Sequence changes in a nanobody designed against a phage terminase small subunit

The target is a phage terminase small subunit from Enterobacterales.

Target sequence: MQLSPAQRHSARIEAERLLRQQQSLDTETSLHIQIVALEKDVAAAAAIESRAERMEFKRDVLLPRWMPTAQSWLEGDSVQQNPVFAWCVVWLFDTGQFDQALDWADVAIQRGQETHKR

Starting nanobody, numbered sequentially along the chain: QVQLQESGGGLVQAGGSLRLSCAASGSIFDDVIFGWYRQAPGKEREFVAAINPEGATYYRDSVKGRFTISRDNAKNTVYLQMNSLKPEDTAVYYCAAYWVVEGRFIRYWGQGTQVTVSS

Predicted starting complex, target first:
């Protein structure tokens, strides 16, 4: 998005306000929307034939896209299924980020997380 | 059910080498990730090395360059070659297998093998 510095500042302030509001009002709907987007991303990664390009896509596109959501869920006390968190664990393993991957895998097992819901 | 059996541990002088093996048996899936962990007395278990199904390897920083993980998929066996051993490498070494079955994370541990590095 090509915005001026002043426009970027104003957009950031508004995004922060909207994020707080959205988190308090519509968490369940947001999760369903996220799962649809997540499934498209999983399929996109699987469609990349080159192993090197697939790893780079996971490292450079998928993890930056989904880590904030996964980290926010991790910091809560929820044991509810969150496939975003579970797929981030898989991608951390796939991209060699093992210190974080192992810590998060332990949480995934402890909280019964799965990469998809039926 | 998966069973993991470690072997190759023992007592070695500082600067020496050991090779650990971990044989996996049972219902092994193609997408399994094998890893080695270690636990010294009074400390938490810590990651040492891992190898994914495609052969990519990952190491704890303190062992990088000294330890090498490898796998033989035909034998479902994973190895840890440990060179230039130091007293701080003394621990029980555990083999682990991770994979996702029907969307669920599953992890199995081996029984552990003692590695003791004397100064």
């Amino acid at each position: 998005m090509q915005l001026s510095p002043a426009q970027r500042h104003s957009a950031r302030i508004e995004a922060e306000r909207l994020l707080r509001q959205q988190q308090s009002l519509d968490t369940e709907t947001s999760l369903h929307i996220q799962i649809v987007a997540l499934e498209k991303d999983v399929a996109a990664a699987a469609a990349i034939e080159s192993r090197a390009e697939r790893m780079e896509f996971k490292r450079d596109v998928l993890l930056p896209r989904w880590m904030p959501t996964a980290q926010s869920w991790l910091e809560g006390d929820s044991v509810q299924q969150n496939p975003v968190f579970a797929w981030c664990v898989v991608w951390l393993f796939d991209t060699g980020q093992f210190d974080q991957a192992l810590d998060w895998a332990d949480v995934a097992i402890q909280r019964g997380q799965e990469t998809h819901k039926r | 059910q998966v069973q993991l059996q470690e072997s190759g541990g023992g007592l070695v002088q500082a600067g020496g080498s050991l090779r650990l093996s971990c044989a996996a048996s049972g219902s092994i899936f193609d997408d399994v990730i094998f890893g080695w962990y270690r636990q010294a007395p009074g400390k938490e278990r810590e990651f040492v090395a891992a190898i994914n199904p495609e052969g990519a390897t990952y190491y704890r920083d303190s062992v990088k360059g000294r330890f090498t993980i490898s796998r033989d998929n035909a034998k479902n066996t994973v190895y840890l070659q440990m060179n230039s051993l130091k007293p701080e490498d003394t621990a029980v070494y555990y083999c682990a297998a991770y994979w996702v079955v029907e969307g669920r994370f599953i992890r199995y541990w081996g029984q552990g093998t003692q590695v003791t590095v004397s100064s």

All structures and effects on binding described here are computed predictions, not measurements.

(1) The first variant adds R104E and F105W to the starting design, which serves as the reference, and predicted affinity decreases. In the reference CDR3, R104 lies against target E114, and F105 covers a hydrophobic patch formed by target A86, V89, V90 and A108. The variant has no reliable binding pose, so the contacts cannot distinguish the charge reversal from the larger ring.

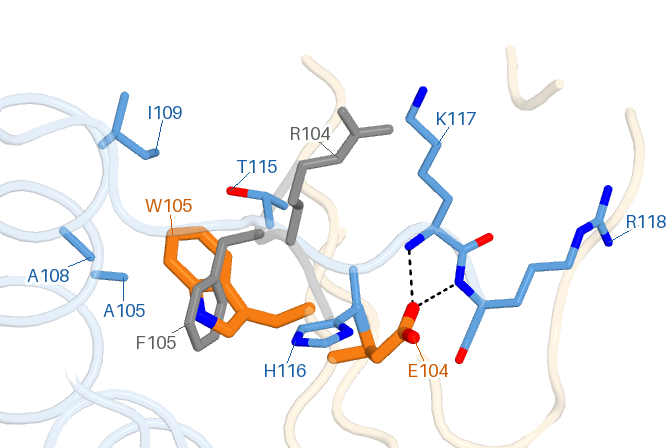
F105W and R104E near target A108, I109 and T115, with old side chains in gray, new ones in orange and target residues in blue. Throughout, dashed lines are the polar contacts of just the one model drawn; only those that persist from model to model count as bonds in the text.

(2) Together, Y58K, V100I and F105Y are expected to hurt. In the reference, Y58 of CDR2 rests on target G96 and F98, while V100 of CDR3 grazes target V90. The new contacts are uncertain. Replacing an aromatic ring with lysine, or bringing a hydroxyl to the hydrophobic patch, could account for the loss.

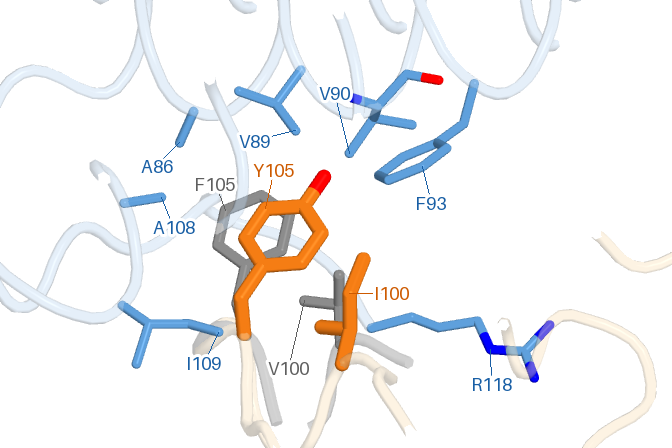
F105Y and V100I beside target A86, V89, V90 and F93.

(3) With E54D and R107S, predicted affinity is essentially unchanged, and the reference stands. In CDR2, the shorter D54 keeps the salt bridge to target R51. In CDR3, S107 loses the salt bridge to target D106 and most of the packing on target I109. Elsewhere, binder R45 gains target L102, binder F105 gains target Q113, and binder I33 loses target F98. These shifts may offset one another.

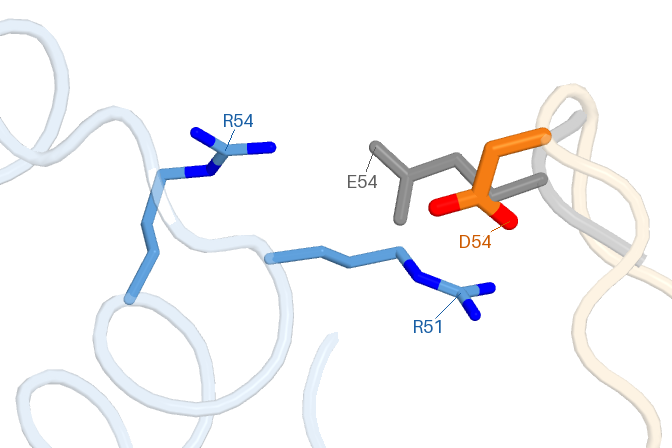
E54D beside target R51 and R54.

(4) The predicted effect of Y98V with F105N is negative. In the reference CDR3, Y98 lies on target L102 and A105, and F105 on the hydrophobic patch. The variant cannot be placed with confidence, but exchanging both rings for smaller side chains probably leaves nonpolar surface uncovered.

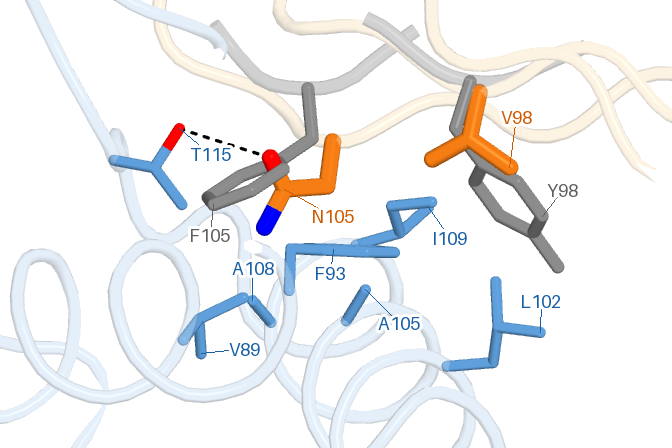
F105N and Y98V with target V89, F93, L102 and A105.

(5) Predicted affinity is lower for E54D, Y58R and F105W. Whether these positions still reach target R51, F98 and the hydrophobic patch is unresolved. Since E54D is tolerated in variant 3, the other changes are likelier causes, particularly the charged arginine replacing a ring beside target F98.

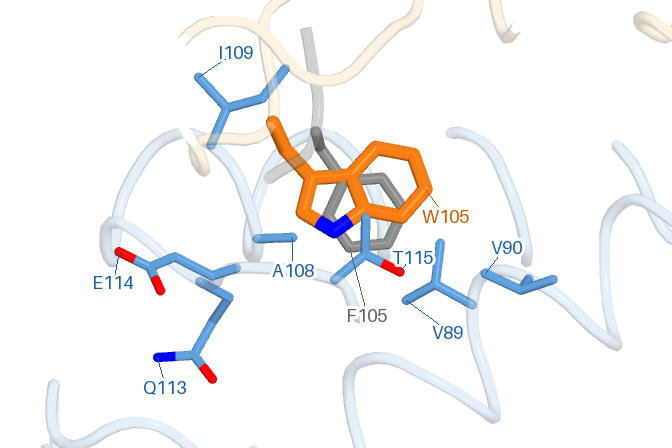
F105W among target V89, V90, A108 and I109.

(6) Combining E54D, R104M and R107N decreases predicted affinity. The reference arginines meet acidic target residues, R104 lying against E114 and R107 pairing with D106. Removing both positive charges may weaken that match, although there is no dependable pose to confirm it.

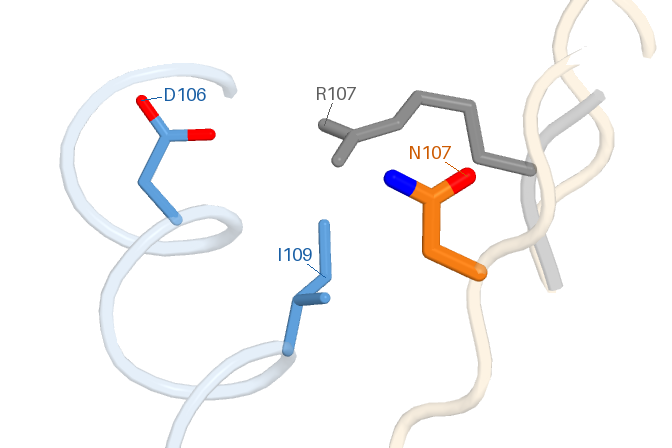
R107N next to target D106 and I109.

(7) The set E54D, Y98L and F105W is expected to hurt. Leucine remains hydrophobic but may cover target L102 and A105 less well than the ring of binder Y98. The variant's placement is uncertain, and this change is not tested alone.

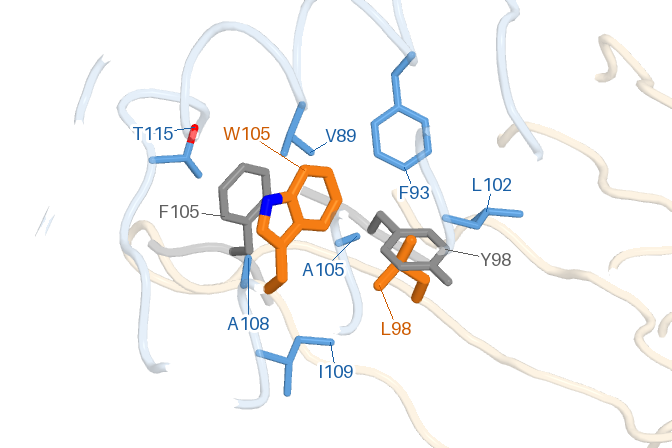
F105W and Y98L with target V89, F93, L102 and A105.

(8) For A50S with E54D, the predicted effect is negative. In the reference, the methyl group of A50 in CDR2 sits against target F98. No clear pose emerges for the variant, but a serine hydroxyl could be costly to bury against that ring.

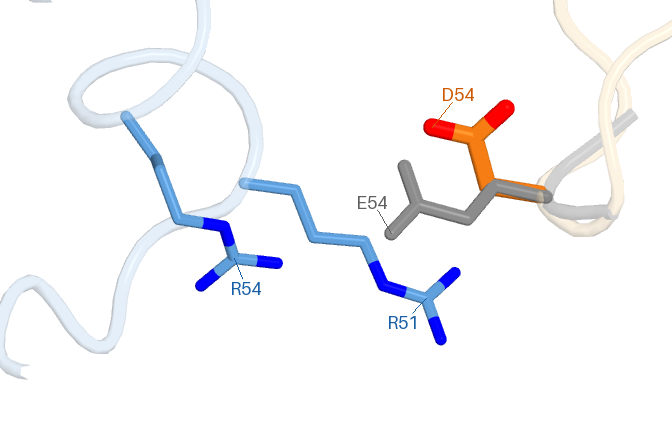
E54D near target R51 and R54, with the variant overlaid on the reference pose.

(9) Predicted affinity decreases with E54R, E102H and F105K. In the reference, E54 pairs with target R51, E102 in CDR3 only brushes target H116, and F105 occupies the hydrophobic patch. The new contacts are unresolved. Repulsion from target R51 and a lysine charge on nonpolar surface are both plausible penalties.

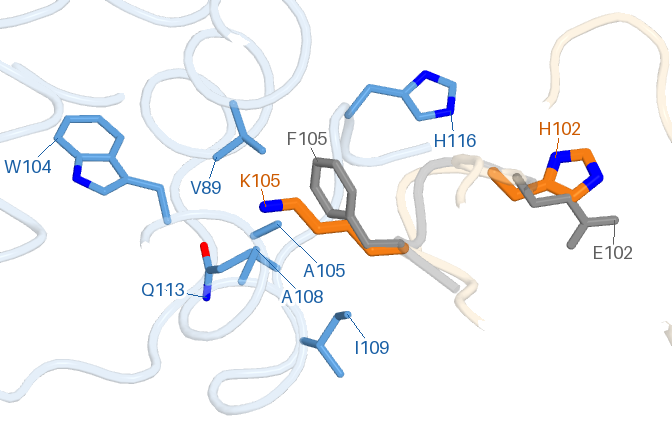
F105K and E102H near target V89, A108 and H116, with the variant overlaid on the reference pose.

(10) Pairing E54D with G103E gives lower predicted affinity. In the reference CDR3, G103 forms a main-chain hydrogen bond with the backbone of target T115. An added negative charge may suit this part of the loop poorly, but without a reliable pose the contacts do not settle the cause.

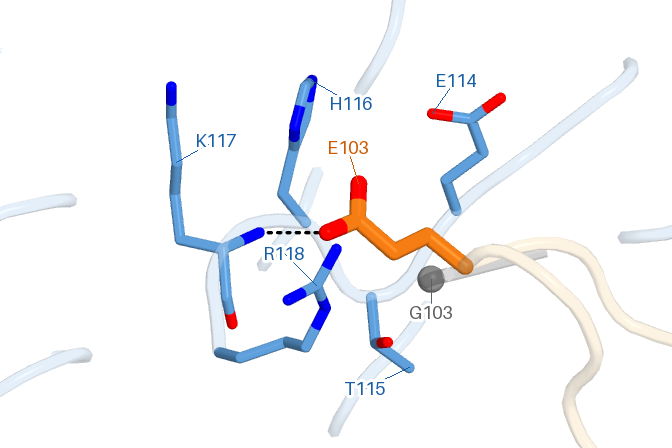
G103E alongside target E114, T115 and H116.

(11) The predicted effect of I33Y with E102S is neutral, and neither change is kept. In CDR1, I33 contacts target F93 and F98, whereas Y33 keeps F93 and trades F98 for a hydrogen bond to target D94, perhaps an even exchange. Binder position 102 stays peripheral, brushing target E114 instead of H116.

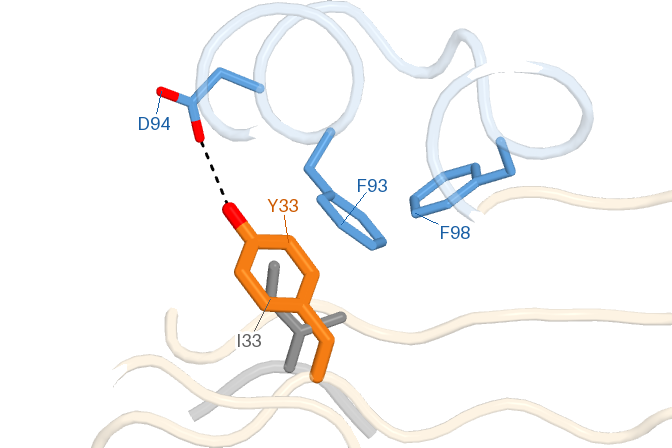
I33Y with target F93, D94 and F98.

(12) Y58W and F105R are together expected to hurt. They replace the rings that lie on target G96 and F98 and on the hydrophobic patch, and the resulting pose is uncertain. As with lysine, the charge of arginine seems a poor match for target V89 and V90.

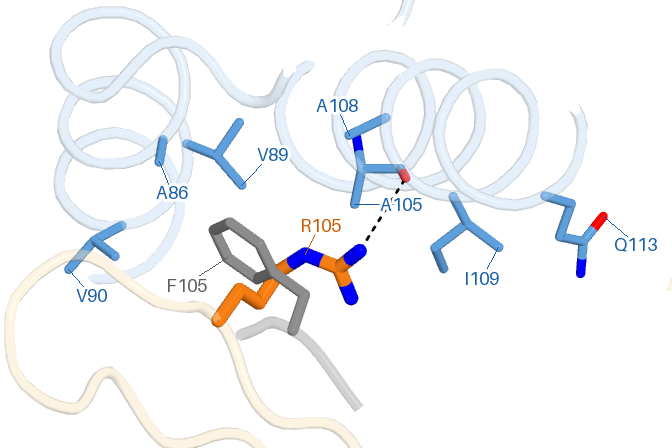
F105R among target A86, V89, V90 and A108.

(13) With E54D, V100L and F105W, predicted affinity increases, and this variant becomes the reference. Binder D54 retains the salt bridge to target R51, and L100 lightly touches target T115 as well as V90. Binder W105 keeps target V89 and V90 but exchanges A86 and A108 for the aromatic F93. The larger ring may suit this surface, yet variants 1, 5 and 7 also carry it, so any benefit appears to depend on the accompanying changes.

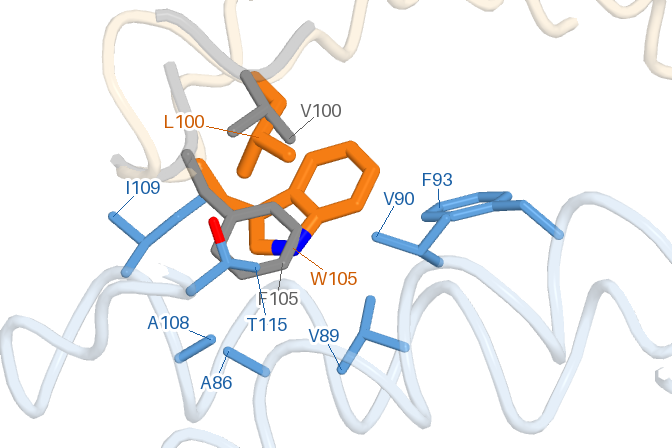
F105W and V100L with target V89, V90, F93 and T115.

(14) Predicted affinity is far lower with A50D and R107N. In the reference, A50 touches target F98 and R107 pairs with target D106, while the variant has no dependable pose. Variant 3 tolerates losing that salt bridge, which suggests that a carboxylate against target F98 is the greater cost.

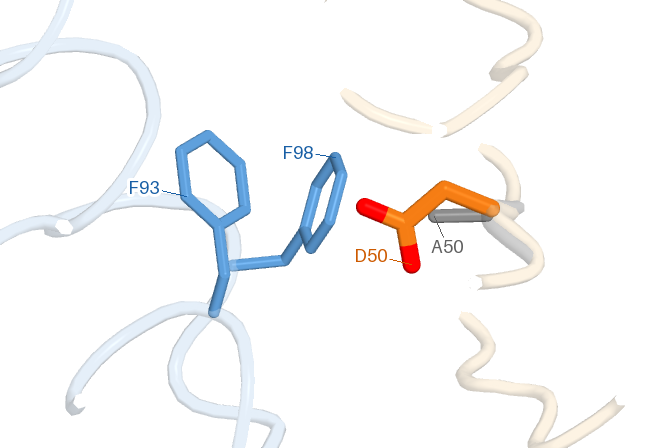
A50D near target F93 and F98, with the variant overlaid on the reference pose.

(15) I33M with R104H has a strongly negative predicted effect. The reference places I33 on target F93 and F98, and R104 on target E114. Flexible methionine may fit the rings less well, and histidine is shorter than arginine and mostly uncharged, but the variant's contacts are too uncertain to test either idea.

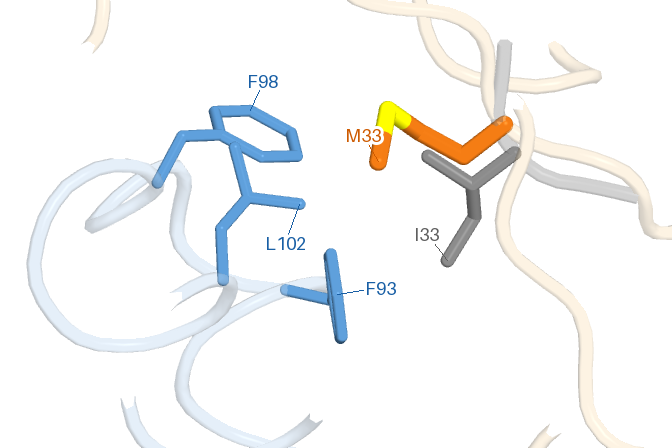
I33M beside target F93, F98 and L102.

(16) I33L and E102Q are expected to hurt considerably. Binder E102 only grazes target H116, so the change against target F93 and F98 seems the likelier cause. Leucine branches farther from the backbone than isoleucine and may fit differently, though no trustworthy pose shows this.

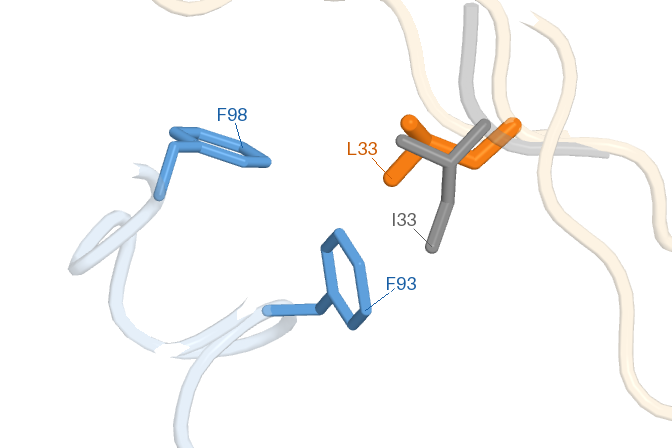
I33L beside target F93 and F98.

(17) I33V with A56M makes predicted affinity far higher, and both changes enter the reference. Binder V33 keeps target F93 but gives up F98. In CDR2, where A56 has no stable contact, M56 reaches target T95, G96 and F98. Elsewhere, binder R104 gains target Q81, binder W105 packs against target A86 and hydrogen-bonds to its backbone, and binder G103 loses its bond to target T115. The new methionine packing plausibly drives the gain, although it is not isolated from I33V.

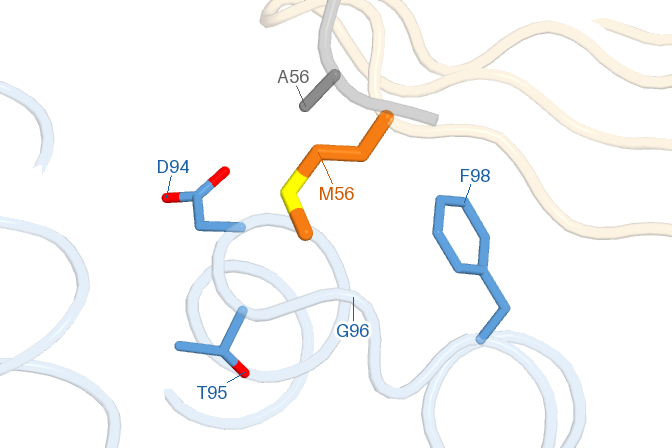
A56M with target D94, T95, G96 and F98.

(18) The predicted effect of G103Y with R104E is positive, making this variant the reference. Whereas G103 only skims target Q81 and A86, Y103 lies against target P83 and W87 and hydrogen-bonds to target E39. Binder E104 loses the arginine's contact with target Q81 and finds no stable replacement. Tyrosine, offering both a ring and a polar tip, probably more than compensates.

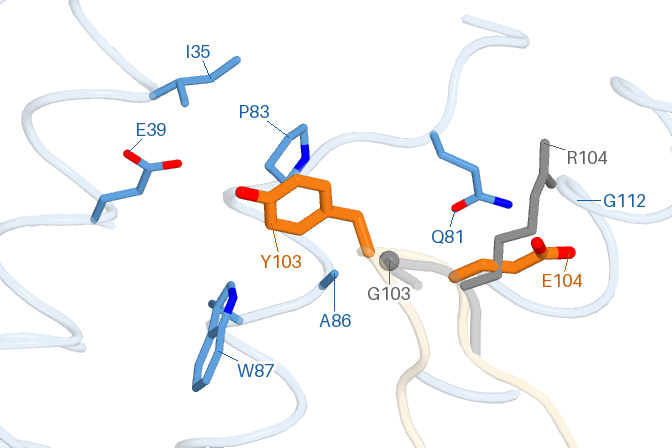
G103Y and R104E with target E39, Q81, P83 and W87.

(19) M56W and Y58H leave predicted affinity about the same, and the reference is retained. Like methionine, W56 covers target T95, G96 and F98, and it also reaches target M55. Binder H58 preserves the tyrosine's packing on target F98 and D99 and adds a hydrogen bond to the latter. The contacts do not explain why these additions bring no gain.

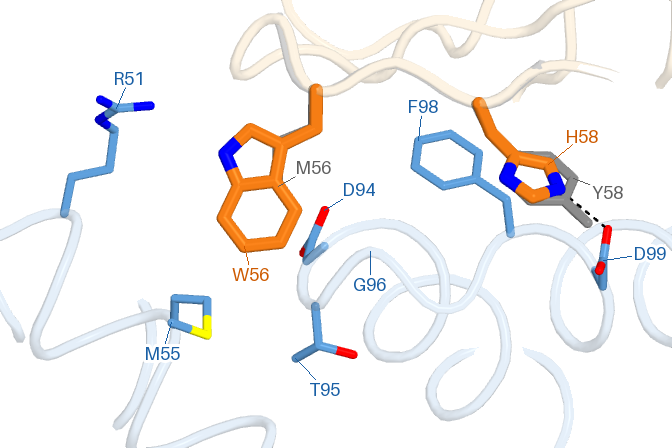
M56W and Y58H with target M55, T95, G96, F98 and D99.

The best design overall is variant 18, which carries I33V, E54D, A56M, V100L, G103Y, R104E and F105W. Its predicted affinity is far higher than that of the starting design, and its interface is modelled with confidence.

Final sequence: QVQLQESGGGLVQAGGSLRLSCAASGSIFDDVVFGWYRQAPGKEREFVAAINPDGMTYYRDSVKGRFTISRDNAKNTVYLQMNSLKPEDTAVYYCAAYWLVEYEWIRYWGQGTQVTVSS

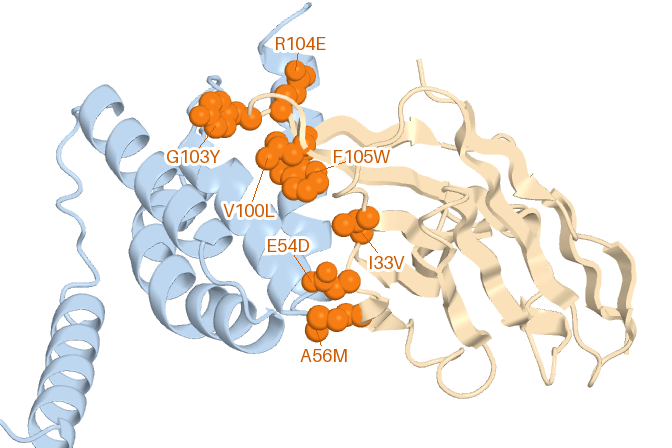
The final complex, with the target in pale blue, the binder in pale orange and side chains that differ from the start as orange spheres.

The predictions favor a binder that covers this target's nonpolar helical surface with aromatic CDR3 residues. Binder W105 lies on target A86, V89, V90, F93 and A108, and tryptophan is favored here only in designs that also have L100. Binder Y98 covers target L102, A105 and I109, with framework F47 also meeting target L102. Binder Y103 extends the interface to target P83, W87 and E39.

Around target F93 and F98, the favored binder has a β-branched residue at 33, a small nonpolar one at 50, a long or bulky hydrophobic one at 56 and a ring at 58, while N52 hydrogen-bonds to the backbone of target F93. Complementary charges place binder D54 against target R51 and binder R107 against target D106, although the latter pairing appears dispensable in variant 3.

The predictions disfavor variants with charged or small polar residues at binder position 105, aliphatic residues at 98, serine or aspartate at 50, lysine or arginine at 58, leucine or methionine at 33, arginine at 54, or glutamate at 103. Because every variant combines changes, each of these single-position preferences is an inference.